# Mutating an antibody Fv against IspD

The target is 2-C-methyl-D-erythritol 4-phosphate cytidylyltransferase (IspD) from Wigglesworthia glossinidia brevipalpis.

Target sequence: MINHPEIIVIFPAAGIGKRMGYKYPKQYIKIKNKTILEHSISLFIDKIYVKKILIAINKKDYWFNKLSILKNKKINIVIGGKSRTESVISALKFVSKVDWVLVHDAVRPCLHKNDLNKLLKVINISPFGAILAAPIYDTVKKSYGNFISHTIKRNKLWRALTPQLFNLKILINCLKIITSKGEIITDESSALEKCGYKLNLVHGRSDNIKITYPEDLNFANFFINNIKE

Starting Fv: VH: QVQLVQSGAEVKKPGSSVKVSCKASGGTFSDYAMHWVRQAPGQGLEWIGYIIPIFGTAEYNQKFKDKATITADESTNTAYMELSSLRSEDTAVYYCARDEYDSSGYEFDYWGQGTLVTVSS VL: DIQMTQSPSTLSASVGDRVTITCSASSSISDMHWYQQKPGKAPKLLIYAASSLESGVPARFSGSGSGTEFTLTISSLQPDDFATYYCQQYNSYPYTFGQGTKVEVK

Folding the sequences together gives this model.
């Protein structure tokens, strides 16, 4: 019998990436001969505790089937939805026989192994889960139209990163409740918060960037070079 | 390149215990399984169990569950195996080996040099 | 537990000989590994997944088989190949090894 946790990793990757000046979704842009998506998956694929990797793709995705990573038996695709939340829910329908799931952005190719390991240690201390997060260093302003409303005190504020670690049953239940109420969330941890669950913050590196704008490709290219084991 | 360096040979009396160490260098430690395998004199290889250091949990061959205790220290990249209530039949070379996944599965591609434990009266 | 049985237990051979070692599993397994061990040394992985050569292993080594029957072949034995060879299943815990095959000078 296996005593260690078994984990399923979910990559919501159904976004189209409109108006980035690219003729295909941004997760398929290559850095060092691998797609951003492949870089984002690579840290998880060789881990004995990762049972399965579920990638939620757009129903009109013509690029995924060309990736060599598809040959790996851990990789499974599902058809995602019109939103990140719907894509995660679609993937969760195929999750069974594990207590824990990770949700990771398809466009965060710069995750360090030590951050993943710190996050996973929360399994030993929490029944609910945790997220990686980084402190906010810049002054935060709330807007009123095109004007500054006021400065928000940034101490105790954090940027939410991924991966995010969740108890499977709790995540499913919270997403069900949130969607039944028609509430909009920006990450999966918000669903647990709204259901009253206390998630741990795990201090992660600031270079775990999400590729959002064209200039982020230069940063990602640099940071990927610095991910050496 | 990963290297596994084990503690030195031990001579023990029946009824005592021994703790063998295995220090990893040149690679990652915490998220790969570290296995222990023994080889009695003139005999074949026998799997004892493993640990994944980030979880701190060990898995044991049923034969060894009351004999061996496997632990790990991430701060020193060192795995340990303690053998208790030693008997003469516990005389063996004890190896650590790293379990590494590739596209074809899991295999032991890095081994320590072995630690001879001799149990004699 | 899945038992692994090797044949022969000891094999006498000369440099240049073709050497064949078999390994039988007590129940069907999907894959297994072959290791070489020289006296006083730790085992060394030769072949993983029944047929794939580990990096740095000479091409004279090959593996084949599936289900319950597996074979390690050395096409032309070299002086460096006198050693003991073990098969190992990784299909289920506990991992188990064959009893070993010693290849020695004729």
């Amino acid at each position: 019998m296996i005593n260690h946790p078994e984990i399923i990793v979910i990559f919501p990757a159904a976004g189209i990436g409109k108006r980035m000046g690219y003729k295909y979704p941004k997760q398929y842009i290559k850095i060092k001969n691998k797609t951003i998506l492949e870089h984002s998956i690579s840290l998880f694929i060789d881990k004995i505790y990762v049972k399965k990797i579920l990638i939620a793709i757009n129903k009109k995705d013509y690029w995924f089937n060309k990736l060599s990573i598809l040959k790996n038996k851990k990789i499974n695709i599902v058809i995602g939805g019109k939103s990140r939340t719907e894509s995660v829910i679609s993937a969760l329908k195929f999750v069974s026989k594990v207590d824990w799931v990770l949700v990771h952005d398809a466009v965060r190719p710069c995750l360090h192994k030590n951050d993943l390991n710190k996050l996973l240690k929360v399994i030993n201390i929490s029944p609910f889960g945790a997220i990686l997060a980084a402190p906010i260093y810049d002054t935060v302003k709330k807007s009123y139209g095109n004007f500054i409303s006021h400065t928000i005190k940034r101490n105790k504020l954090w940027r939410a990163l991924t991966p995010q670690l969740f108890n499977l049953k709790i995540l499913i239940n919270c997403l069900k409740i949130i969607t039944s109420k028609g509430e909009i969330i920006t990450d999966e941890s918000s669903a647990l918060e709204k259901c009253g669950y206390k998630l741990n913050l795990v201090h992660g590196r600031s270079d775990n960037i999400k590729i959002t704008y064209p200039e982020d490709l230069n940063f990602a290219n640099f940071f990927i070079n610095n991910i050496k084991e | 390149q990963v290297q596994l360096v084990q503690s030195g040979a031990e001579v023990k009396k029946p009824g005592s215990s021994v703790k063998v160490s295995c220090k990893a260098s040149g690679g990652t430690f915490s998220d790969y399984a570290m296995h222990w395998v023994r080889q009695a004199p003139g005999q074949g290889l026998e799997w004892i169990g493993y640990i994944i250091p980030i979880f701190g949990t060990a898995e044991y061959n049923q034969k060894f569950k009351d004999k061996a205790t496997i632990t790990a220290d991430e701060s020193t990249n060192t795995a340990y195996m303690e053998l208790s209530s030693l008997r003469s039949e516990d005389t063996a070379v004890y190896y650590c080996a790293r379990d590494e996944y590739d596209s074809s599965g899991y295999e032991f591609d890095y081994w320590g040099q072995g630690t001879l434990v001799t149990v004699s009266s | 537990d899945i038992q692994m049985t090797q044949s022969p237990s000891t094999l006498s051979a000369s440099v240049g000989d073709r050497v064949t070692i078999t390994c039988s599993a007590s129940s069907s397994i999907s894959d297994m590994h072959w290791y070489q061990q020289k006296p006083g040394k730790a085992p060394k992985l030769l072949i993983y997944a029944a047929s794939s050569l580990e990096s740095g292993v000479p091409a004279r080594f090959s593996g084949s088989g599936s289900g319950t029957e597996f074979t390690l072949t050395i096409s032309s034995l070299q002086p460096d190949d006198f050693a003991t060879y073990y098969c190992q299943q990784y299909n289920s815990y506990p991992y188990t090894f064959g009893q070993g095959t010693k290849v020695e000078v004729k």

The site spans the target's N-terminus, loops around Ile48 and Lys73, and a helical stretch from Lys113 to Asn124. Antibody residues are marked HC (heavy chain) or LC (light chain), numbered sequentially along each chain; unmarked residues are the target's. Every structure and binding effect here is computed, so treat each as a plausible guess rather than a measurement.

Each mutant is built on and compared with the reference, the best design so far.

## HC Asp99 to Leu

HC Asp99 sits in CDR-H3, with unknown contacts because the starting Fv cannot be placed reliably. Here's the deal with the Leu mutant: it is predicted to bind just as poorly. Its pose is still uncertain, and the reference stays.

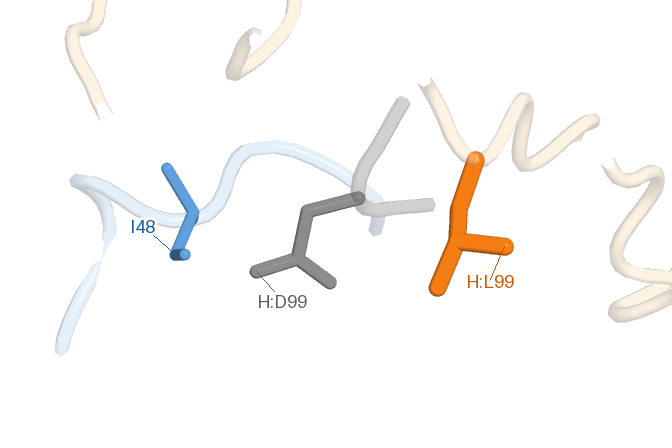
HC Asp99 to Leu, with the old side chain gray, the new one orange and target Ile48 blue. Dashes in these pictures mark polar contacts in a single prediction; some don't hold up in repeat predictions, and the text doesn't count them.

## HC Asp99 to Val, HC Glu107 to Pro

Neither of these CDR-H3 acids has a known partner. If both mutations are introduced, the predicted verdict is no change. Removing the charges does not settle the pose, and neither mutation is kept.

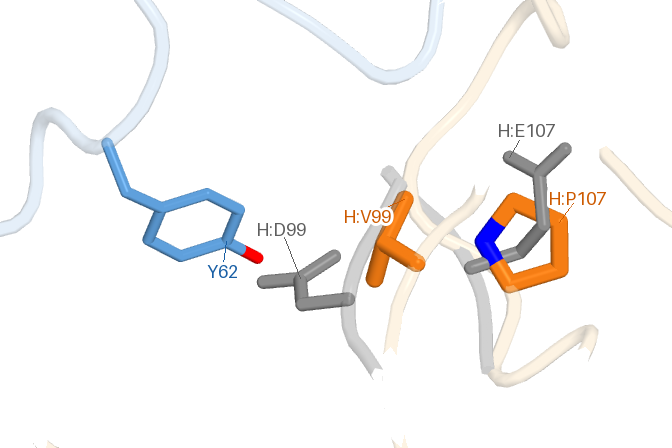
HC Asp99 to Val and HC Glu107 to Pro with target Tyr62, the old binder laid onto the new pose.

## HC Thr57 to Ile, HC Ser103 to Gly

These small polar residues, in CDR-H2 and CDR-H3 respectively, have no assignable contacts. For this mutant, predicted affinity rises sharply, and it becomes the reference.

A defined pose appears: HC Ile57 rests against Asn3 and His4, while HC Gly103 hydrogen-bonds to Lys73, backbone to backbone. Isoleucine probably offers more packing surface, and glycine may let the loop bend closer, but their contributions cannot be separated.

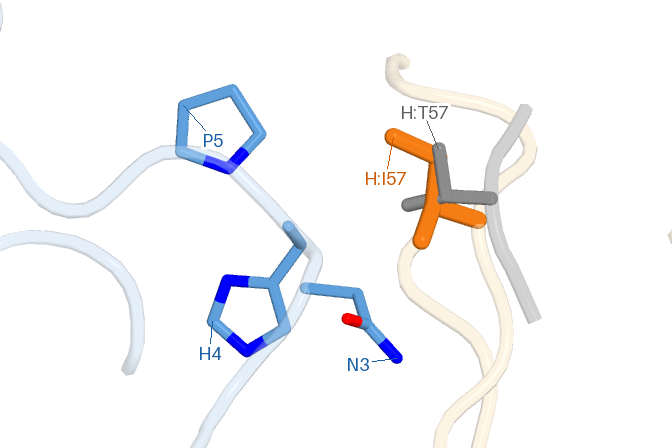
HC Thr57 to Ile with target Asn3, His4 and Pro5.

## HC Ile57 to Thr, HC Asp102 to Tyr, HC Gly103 to Asp

HC Ile57 and HC Gly103 make the contacts just described, while HC Asp102 has no lasting partner. Modelling makes this mutant likely a far poorer binder, and it is dropped.

HC Thr57 only grazes Asn3 and His4, HC Tyr102 stays free, and HC Asp103 bonds through its backbone to Asn72. HC Tyr101 also loses its packing against Asn72 and Lys74, suggesting that both loops loosen their hold.

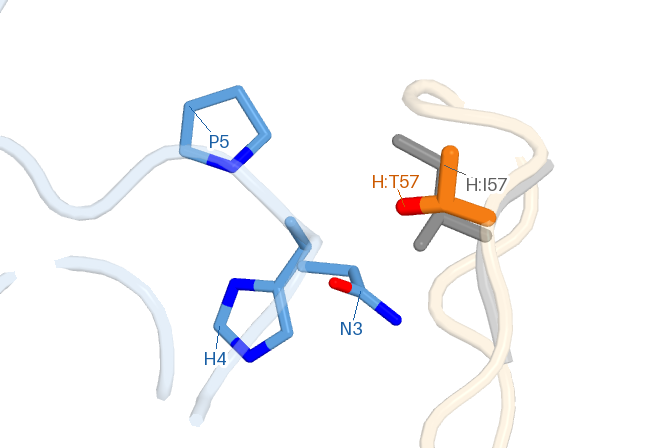
HC Ile57 to Thr with target Asn3, His4 and Pro5.

## HC Phe55 to Trp, HC Ile57 to Thr, HC Gly103 to Ser

HC Phe55 in CDR-H2 lies against Pro5, Tyr49 and Leu120; the other mutations restore starting residues. Judged against the reference, the set confers greatly diminished predicted binding and is discarded.

The pose becomes uncertain again. The reversions alone could explain that, so tryptophan's bulk is not necessarily to blame.

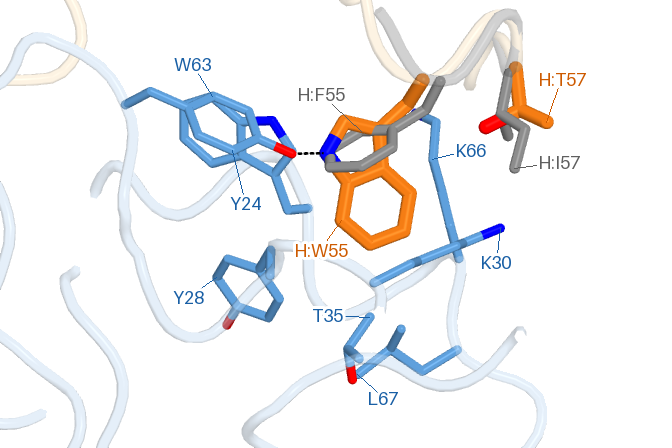
HC Phe55 to Trp and HC Ile57 to Thr with target residues including Tyr24, Tyr28 and Trp63, the old binder laid onto the new pose.

## HC Asp99 to Gln, HC Glu100 to Gly, HC Asp102 to Thr, HC Gly105 to Glu, HC Glu107 to Leu

Of these CDR-H3 residues, only HC Asp99 reaches the target, brushing Ile48. The upshot is slightly better predicted binding, and this becomes the reference.

HC Gln99 packs against Ile48, HC Glu105 forms a salt bridge with Lys73, and HC Ser104 replaces HC Gly103 in bonding to that lysine's backbone. HC Tyr106 and LC Tyr90 lose contacts with Ile48, which may limit the gain.

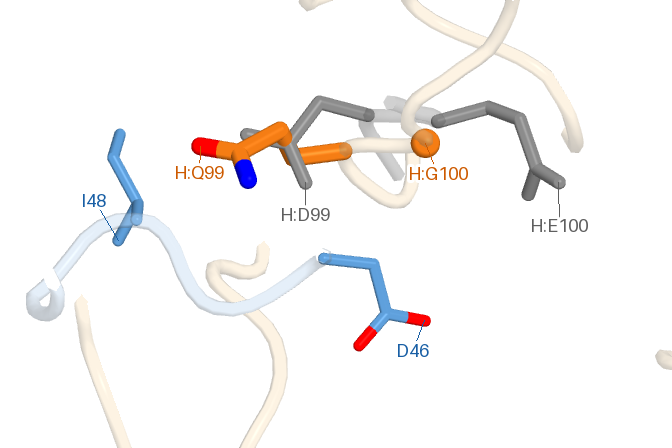
HC Asp99 to Gln and HC Glu100 to Gly with target Asp46 and Ile48.

## HC Ile54 to Leu, HC Gln99 to Glu

HC Ile54 in CDR-H2 nestles among Tyr49, Asn117, Leu120 and Lys121, and HC Gln99 meets Ile48. If these mutations are introduced, the predicted verdict is impairment, so the reference stays.

Both new residues keep those partners, but HC Phe55 loses Leu120. That loss, or a negative charge near Asp46, could be responsible.

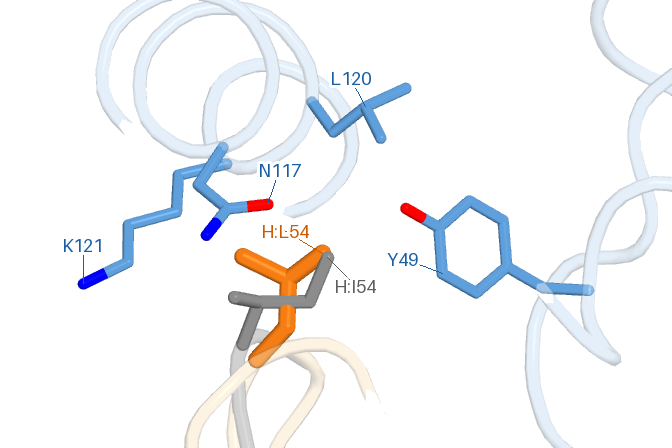
HC Ile54 to Leu with target Tyr49, Asn117, Leu120 and Lys121.

## HC Ile54 to Leu, HC Leu107 to Tyr, LC Tyr90 to His

HC Ile54 occupies the Tyr49 patch; HC Leu107 and LC Tyr90, in CDR-L3, lack stable contacts. Predicted affinity falls, and the mutant is set aside.

HC Leu54 keeps the same neighbors, and the other two stay unengaged. HC Ser104 loses its bond to Lys73, perhaps outweighing new packing on Ile48 by HC Ala33 and HC Tyr50.

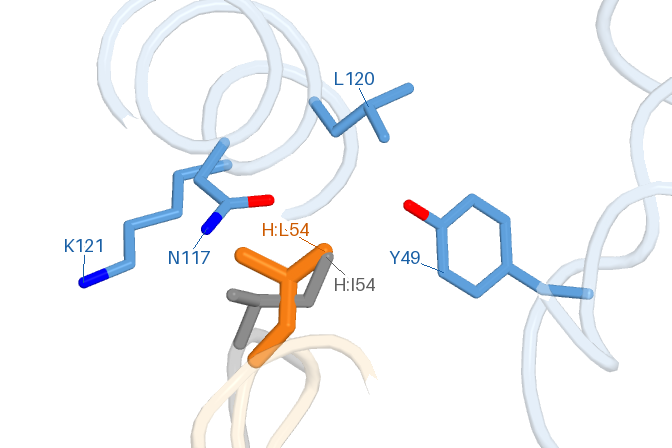
HC Ile54 to Leu among target Tyr49, Asn117, Leu120 and Lys121.

## HC Gly100 to Ser, HC Thr102 to Arg, LC Tyr90 to His

None of these residues holds the target. The modelled mutant is likely on par with the reference, which stays.

The replacements find no partners either. Contacts appear elsewhere, including a hydrogen bond from LC Ser30 to Lys73, without evident benefit.

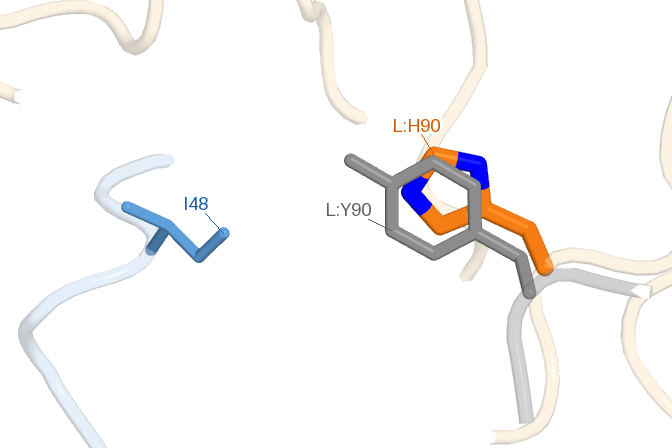
LC Tyr90 to His with target Ile48.

## HC Ile54 to Leu, HC Thr102 to Arg, HC Glu105 to Thr

HC Ile54 sits in the Tyr49 patch, HC Thr102 is free, and HC Glu105 pairs with Lys73. Judged against the reference, this set confers improved predicted binding and is carried forward.

HC Leu54 keeps the patch, while HC Arg102 and HC Thr105 make no lasting contact. Lys73 now engages CDR-L1, through a hydrogen bond with LC Ser30 and a salt bridge with LC Asp31. HC Gln99 trades Ile48 for a hydrogen bond to the Asp46 backbone. This rearrangement may explain the gain, though no single mutation can be credited.

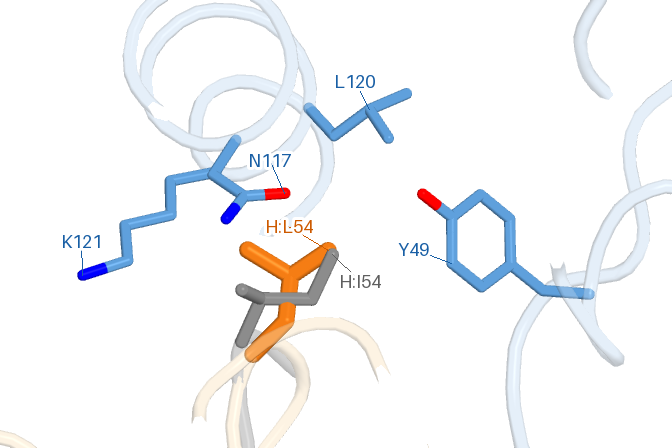
HC Ile54 to Leu beside target Tyr49, Asn117, Leu120 and Lys121.

## HC Gly100 to Ser, HC Thr105 to Glu, LC Tyr90 to His

Here only LC Tyr90 touches the target, lightly, at Ile48. The deal with this mutant is that it is predicted to bind about the same, so it is not kept.

HC Glu105 takes Lys73 back from CDR-L1, and HC Gln99 returns to Ile48. The two ways of pairing Lys73 with an acid seem roughly interchangeable here.

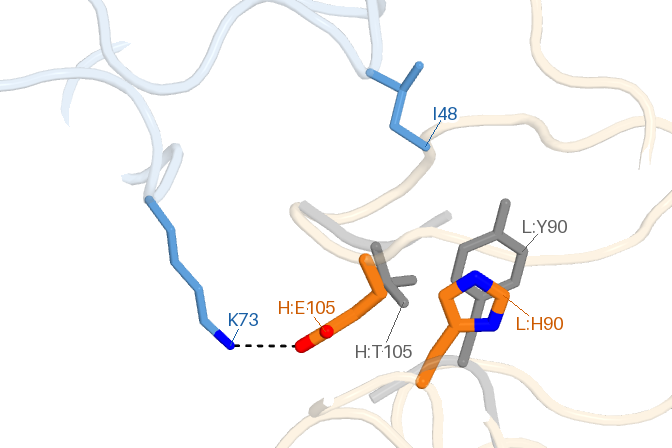
HC Thr105 to Glu and LC Tyr90 to His with target Ile48 and Lys73.

## HC Arg102 to Thr, HC Thr105 to Glu, HC Leu107 to Ala

None of these CDR-H3 residues has a consistent partner. If they are replaced, the predicted verdict is severe impairment, and the reference stands.

HC Glu105 bridges to Lys73, but HC Tyr32 loses Lys113, HC Gln99 loses Asp46, and HC Tyr101 loses Asn72. The previous mutant tolerates this glutamate, so the other mutations may act indirectly, through loop shape or charge.

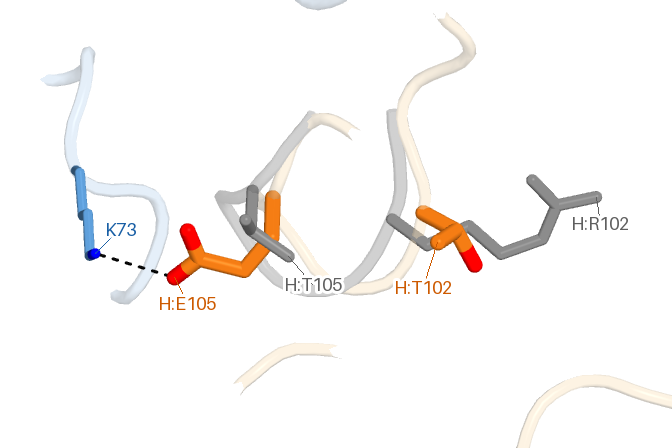
HC Thr105 to Glu and HC Arg102 to Thr with target Lys73.

## HC Gly100 to Ser, LC Ser30 to Asp, LC Tyr90 to His

HC Gly100 is free, LC Ser30 hydrogen-bonds to Lys73, and LC Tyr90 skims Ile48. Predicted affinity stays level, and the reference is unchanged.

LC Asp30 gains a salt bridge to Lys73 as LC Asp31 loses its own, so the added acid apparently just substitutes for its neighbor.

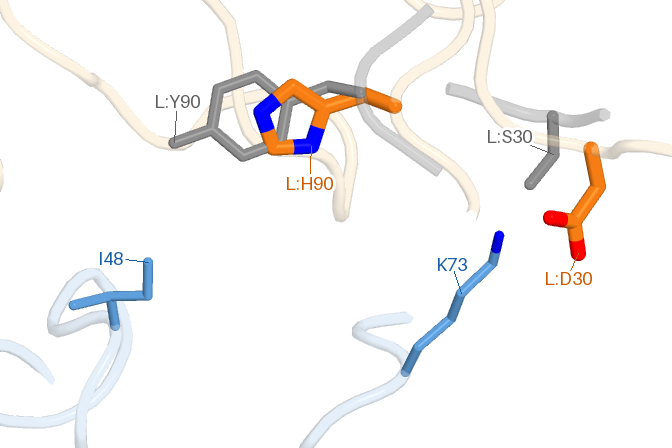
LC Ser30 to Asp and LC Tyr90 to His with target Ile48 and Lys73.

## HC Ile52 to Gln

HC Ile52 in CDR-H2 is packed against His4, Ile48 and Tyr49. With glutamine, the modelled Fv is likely a far poorer binder, and the mutation is rejected.

No reliable pose remains. A polar amide probably suits this largely nonpolar spot badly, and here the effect belongs to a single mutation.

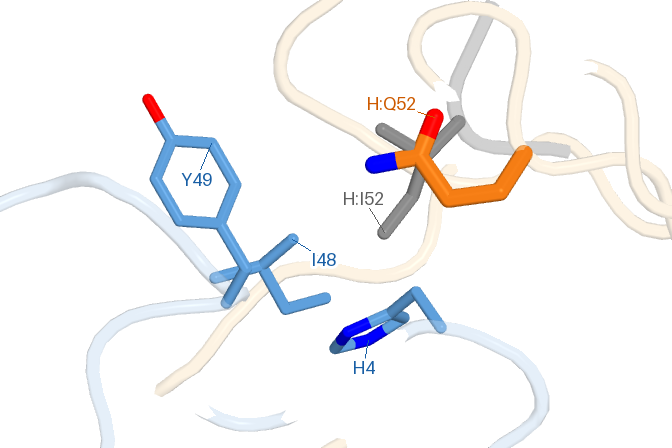
HC Ile52 to Gln with target His4, Ile48 and Tyr49.

## The resulting design

The best design, predicted to bind far better than the start, carries HC Leu54, HC Ile57, HC Gln99, HC Gly100, HC Arg102, HC Gly103, HC Thr105 and HC Leu107.

Final Fv: VH: QVQLVQSGAEVKKPGSSVKVSCKASGGTFSDYAMHWVRQAPGQGLEWIGYIIPLFGIAEYNQKFKDKATITADESTNTAYMELSSLRSEDTAVYYCARQGYRGSTYLFDYWGQGTLVTVSS VL: DIQMTQSPSTLSASVGDRVTITCSASSSISDMHWYQQKPGKAPKLLIYAASSLESGVPARFSGSGSGTEFTLTISSLQPDDFATYYCQQYNSYPYTFGQGTKVEVK

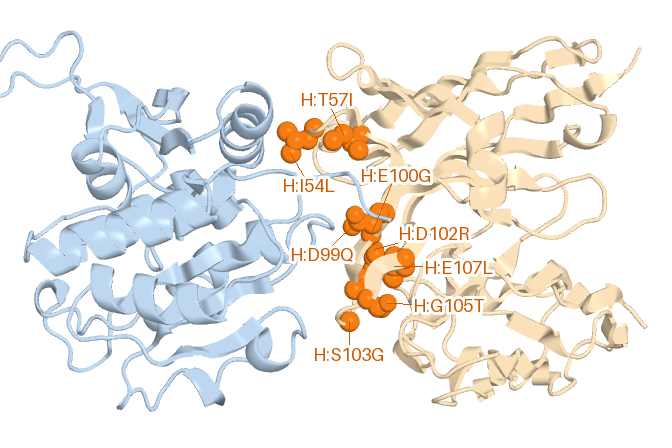
The final complex, with the target pale blue, the binder pale orange and side chains that differ from the start as orange spheres.

## What this target wants

The predictions favor a nonpolar CDR-H2: HC Ile52 against Ile48 and Tyr49, Leu or Ile at HC 54 with HC Phe55 against Tyr49 and Leu120, and HC Ile57 by the N-terminus. Charge pairs surround it in the final model, HC Asp31 with Lys47 and HC Glu74 with Lys121.

In CDR-H3, they favor neutral HC Gln99 near Asp46, aromatic HC Tyr101 against Asn72 and Lys74, and flexible HC Gly103, whose benefit is never separated from that of HC Ile57. Lys73 accepts an acid from either chain, with no evident reward for an extra one.

They argue against a polar residue at HC 52, against giving up HC Ile57 and HC Gly103 together, and against assuming that CDR-H3 residues without target contacts can be changed freely.